Designing a nanobody against a ribonuclease P protein

The target is the protein component of ribonuclease P, the enzyme that trims transfer RNA precursors, from Candidatus Kaiserbacteria.

Target sequence: MTRDVRLKRADVAAFGRPSKRFHGALFSLSVAPLPPVRQWAYACIVSKRVAGKATHRNRIKRRCREAARRSLKEFPPQKPAALVFRAKEAAGEATFADIDADVRALVDKIARTGYNLSQ

Starting nanobody: QVKLEESGGGLVQAGGSLRLSCAASERSLIKYAMAWFRQAPGAEREFVAVITGRFGITYYADSVKGRFTISRDNAKVTVYLQMNNLKREDTAVYFCAVDKRDGGLSDPDYVDYWGQGTQVTVSS

The site is mostly helical. It includes a stretch of the target from R63 to F75, another from A90 to R112, and loop residues A25 and L26. Numbering runs sequentially along each chain, without an antibody scheme.

Every structure and outcome here is computed, and none comes from an assay. Each step makes a substitution in the template, the best nanobody so far, and is judged against it.

1. Is D102→H, in CDR3, an improvement or a regression? A large predicted regression. The binder's aspartate rests against target T95 and F96 and hydrogen-bonds to the backbone of F96 and A97, where a helix begins. Exposed amides at a helix start suit a carboxylate, and histidine is probably a poor stand-in. No reliable pose emerges.

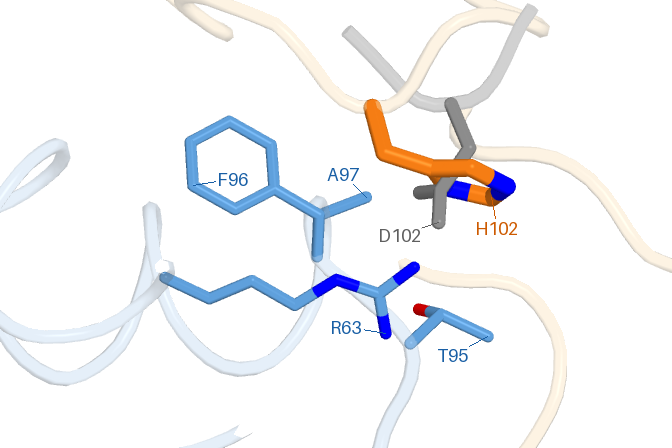
D102→H laid onto the template's pose, with the old side chain gray, the new one orange and target R63, T95, F96 and A97 blue. Only one of the repeated predictions is pictured each time, with dashes for its possible hydrogen bonds; the discussion ignores those that don't recur across predictions.

2. Is R54→Y, in CDR2, likely to gain or lose affinity? It is expected to lose a great deal. The arginine forms a salt bridge with target E93 and hydrogen-bonds to its backbone. Tyrosine lacks that charge and flexibility, which may be why this variant cannot be placed with confidence.

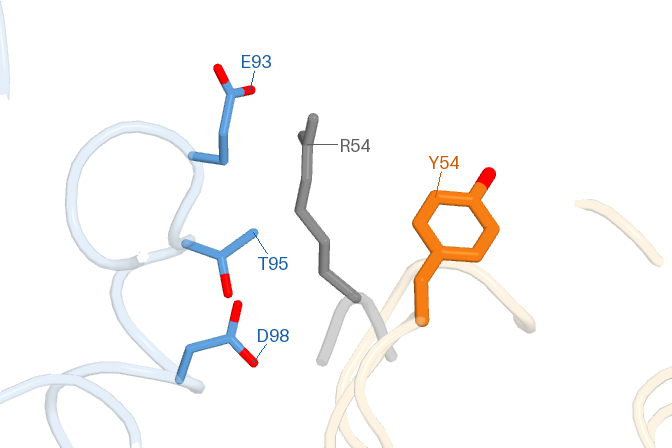
R54→Y laid onto the template's pose, with target E93, T95 and D98.

3. Is D102→S enhancing, neutral or detrimental? Strongly detrimental, by prediction, with no dependable pose. Serine is small and polar, but shorter than aspartate and uncharged. A hydroxyl apparently cannot take over the bonds to the backbone of target F96 and A97.

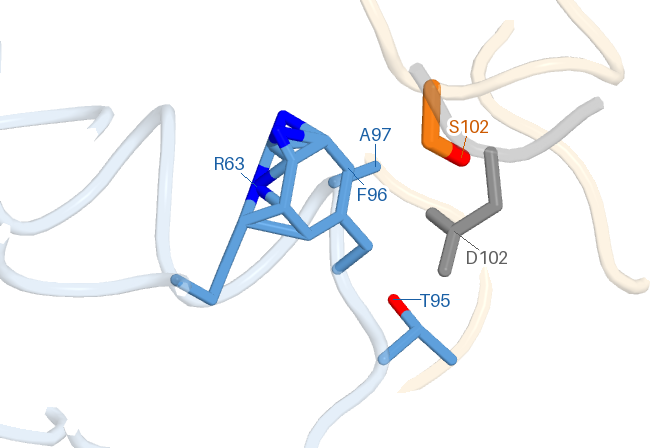
D102→S beside target R63, T95, F96 and A97.

4. Does T52→A, in CDR2, improve on the template? No, predicted binding falls sharply. Threonine sits against target A97 and D98 and hydrogen-bonds to D98. Alanine gives up both the hydroxyl and some bulk, and either loss could explain why its placement is uncertain.

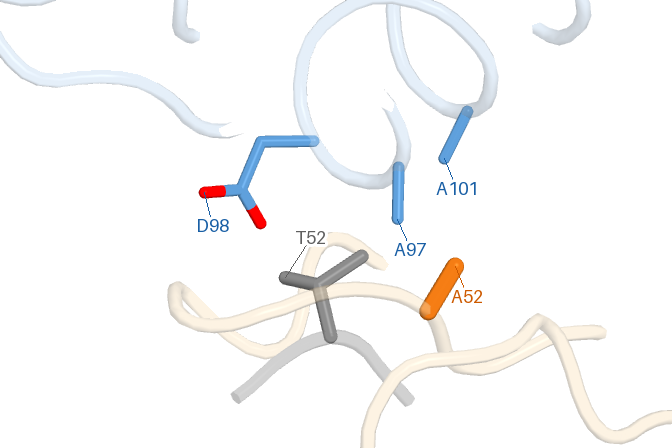
T52→A beside target A97, D98 and A101.

5. Should we expect D102→F to gain or lose affinity? We should expect a heavy loss. A ring might seem good company for target F96, but it cannot reproduce aspartate's hydrogen bonds to that residue's backbone. No convincing complex is found.

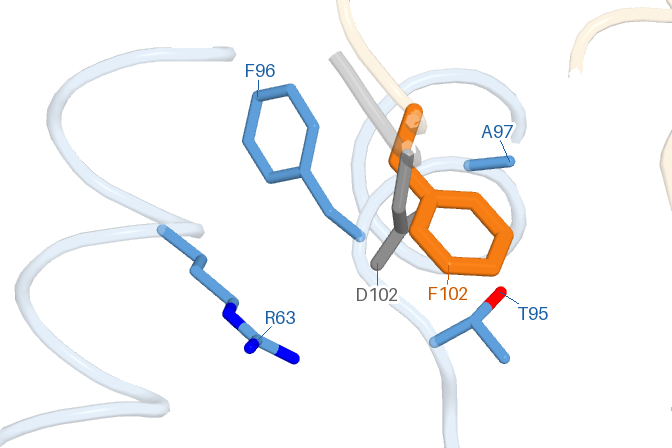
D102→F beside target R63, T95, F96 and A97.

6. How would we classify I57→M, in CDR2? As highly detrimental to predicted affinity. Isoleucine nestles among target A25, L26, D98, A101 and D102. Methionine keeps L26, D98 and D102 but loses the alanines, suggesting that this hollow prefers a compact, branched shape.

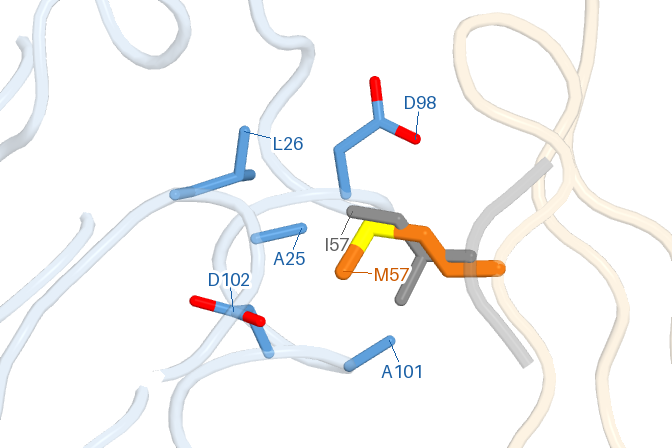
I57→M among target A25, L26, D98, A101 and D102.

7. Is D102→M a move forward or back? A long way back in modelled binding, again without a trustworthy pose. Flexibility does not make up for the lost bonds to the backbone of target F96 and A97. Histidine, serine, phenylalanine and methionine all lack the carboxylate, which looks like the essential feature.

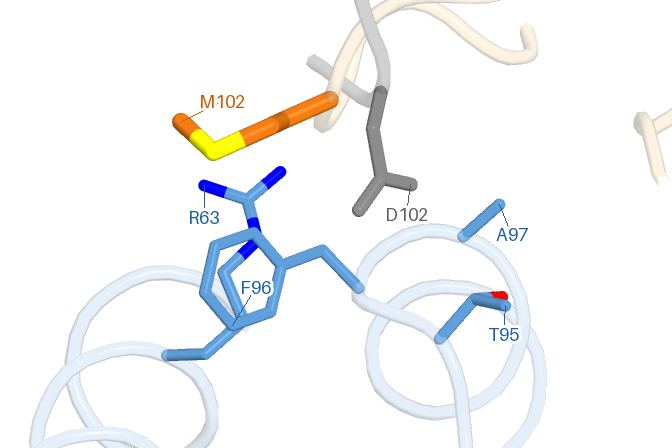
D102→M beside target R63, T95, F96 and A97.

8. Will Y59→L, in CDR2, raise or lower affinity? It is predicted to lower it. Tyrosine lies along target R104, A105 and D108. Leucine still meets R104 and A105 but no longer D108, so the ring's length and polar tip probably matter.

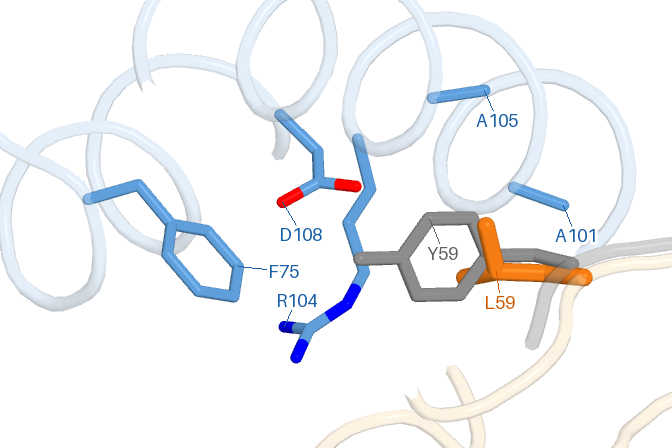
Y59→L near target F75, A101, R104, A105 and D108.

9. Does Y110→R, in CDR3, enhance binding, harm it or leave it alone? It enhances predicted binding, and this variant becomes the template. Tyrosine leans on target R70 and hydrogen-bonds to it. Arginine keeps the touch, loses the bond and brings positive charge near R69 and R70. These contacts do not explain the gain.

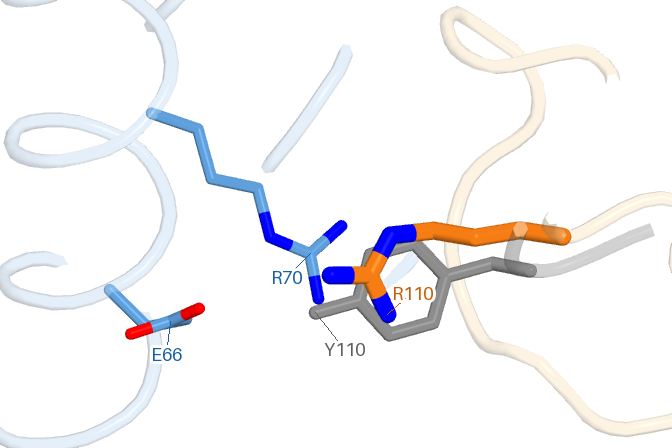
Y110→R near target E66 and R70.

10. Is S106→R, in CDR3, an improvement or a regression? A predicted improvement, carried forward alongside R110. In the template, serine only rests on target R104. Arginine lies against R70, S71 and R104, hydrogen-bonds to S71 and the backbone of A67, and forms salt bridges with E74 and D100. Those acids plausibly outweigh the like charges of R70 and R104. Elsewhere, binder F47 now meets target R104 and binder Y59 meets target F75, while binder R110 slips off R70.

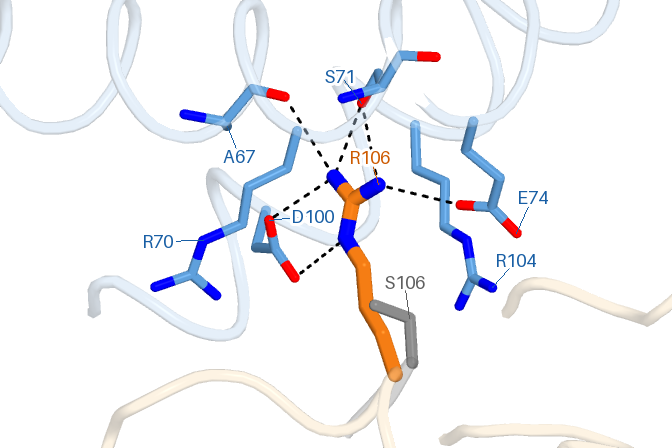
S106→R among target A67, R70, S71, E74, D100 and R104.

11. Is A33→I, in CDR1, likely to gain or lose affinity? The predicted loss is large. Alanine only grazes target A97, and isoleucine presses against it. But binder F47 leaves target R104, binder Y59 lets go of target D108, and binder D62 comes near that same acid. The added bulk seems to shift the wider interface.

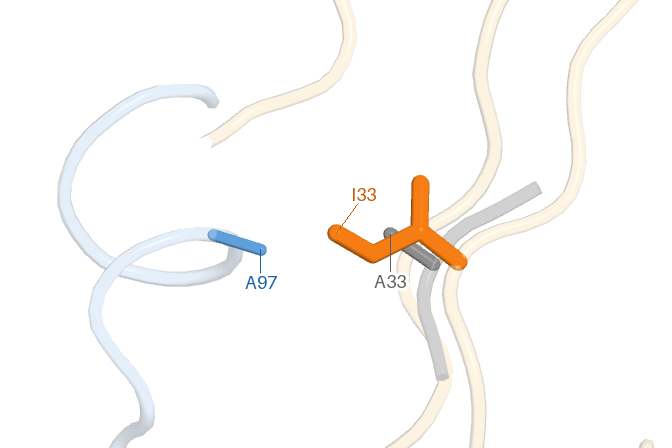
A33→I beside target A97.

12. Is Y59→K enhancing, neutral or detrimental? Severely detrimental in the model, with no credible pose. Tyrosine now spans target F75, R104, A105 and D108 and hydrogen-bonds to D108. Lysine could in principle pair with that acid, but like leucine it lacks the broad ring, and its charge may be unwelcome beside R104.

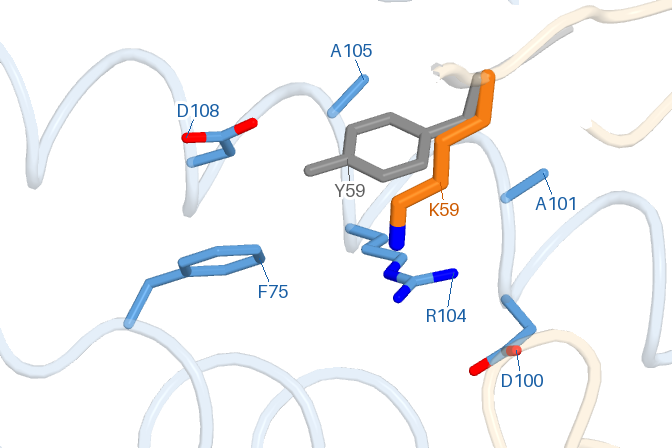
Y59→K laid onto the template's pose, with target F75, D100, A101, R104, A105 and D108.

13. Is V50→T, in CDR2, better or worse than the template? Neither, as predicted binding is on par. Valine just brushes target A101, and the similarly shaped threonine makes no lasting contact. Little seems to be at stake, and the template keeps valine.

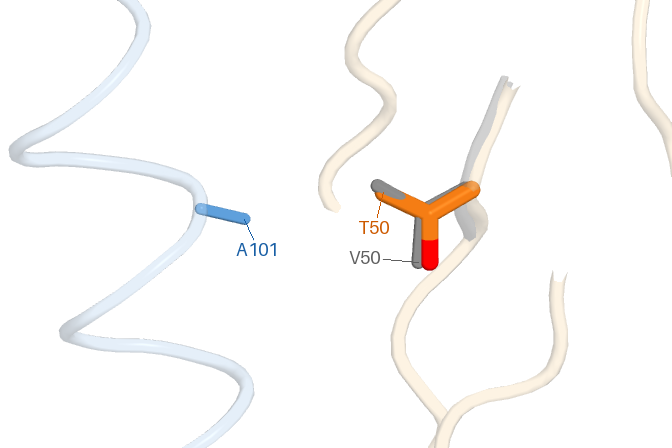
V50→T near target A101.

14. Does R110→Q gain or lose affinity? Predicted affinity roughly holds, and arginine stays. Glutamine removes the positive charge near target R69 and R70 and scarcely reaches R70. The earlier gain here may therefore owe more to removing tyrosine than to adding arginine.

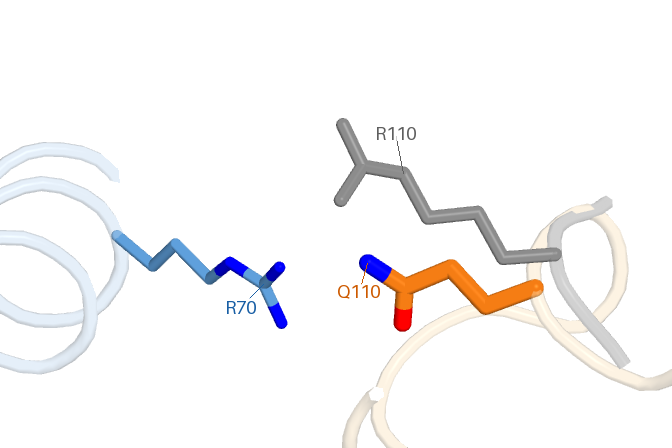
R110→Q near target R70.

15. What effect does F55→Y, in CDR2, have on affinity? A neutral one, by prediction, so phenylalanine remains. Both rings lie against target L26, A90, E93, A94 and D98, and both residues bond to D98 through their own backbone. Tyrosine adds a hydrogen bond to the backbone of A90, which perhaps only repays the cost of taking its hydroxyl out of water.

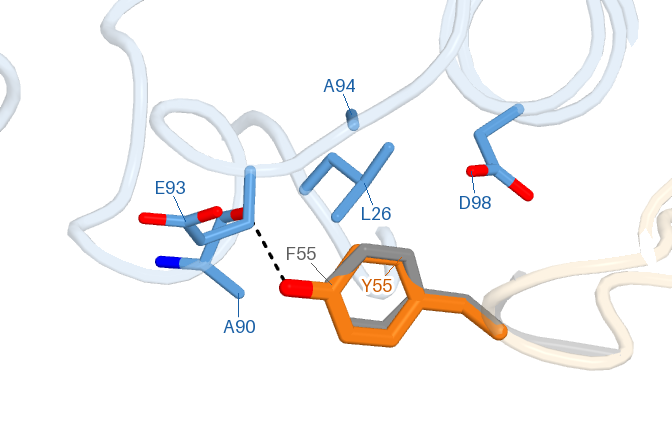
F55→Y among target L26, A90, E93, A94 and D98.

The best design overall carries Y110→R + S106→R. It is predicted to bind far better than the starting nanobody, and its interface is modelled with confidence.

Final nanobody: QVKLEESGGGLVQAGGSLRLSCAASERSLIKYAMAWFRQAPGAEREFVAVITGRFGITYYADSVKGRFTISRDNAKVTVYLQMNNLKREDTAVYFCAVDKRDGGLRDPDRVDYWGQGTQVTVSS

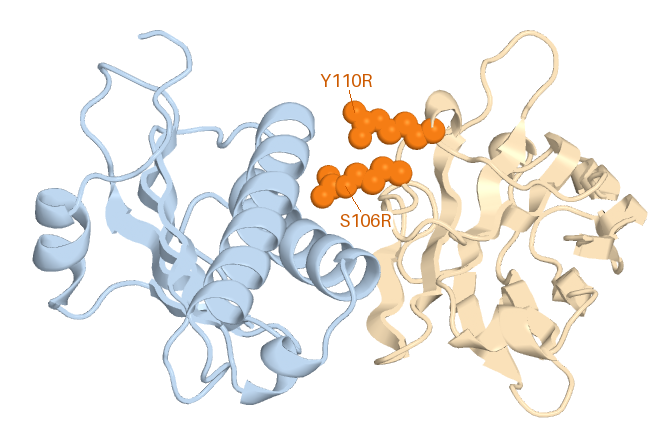
The final complex, with the target pale blue, the binder pale orange and the side chains that differ from the start as orange spheres.

So what does this target want? In CDR3, the predictions favor aspartate at binder position 102, facing the backbone of target F96 and A97, and arginine at 106, reaching target E74 and D100. In CDR2, they favor threonine at 52 for target D98, arginine at 54 for target E93, and branched isoleucine at 57 beside target A25 and A101. They also favor tyrosine at 59, stretching from target F75 to D108.

There is more freedom at binder position 55, where phenylalanine and tyrosine both serve, at 50, which takes valine or threonine, and at 110, where arginine or glutamine is preferable to tyrosine. The predictions argue against adding bulk at binder position 33, giving up the carboxylate at 102, or trading the close-fitting side chains at 52, 54, 57 and 59 for ones of a different shape.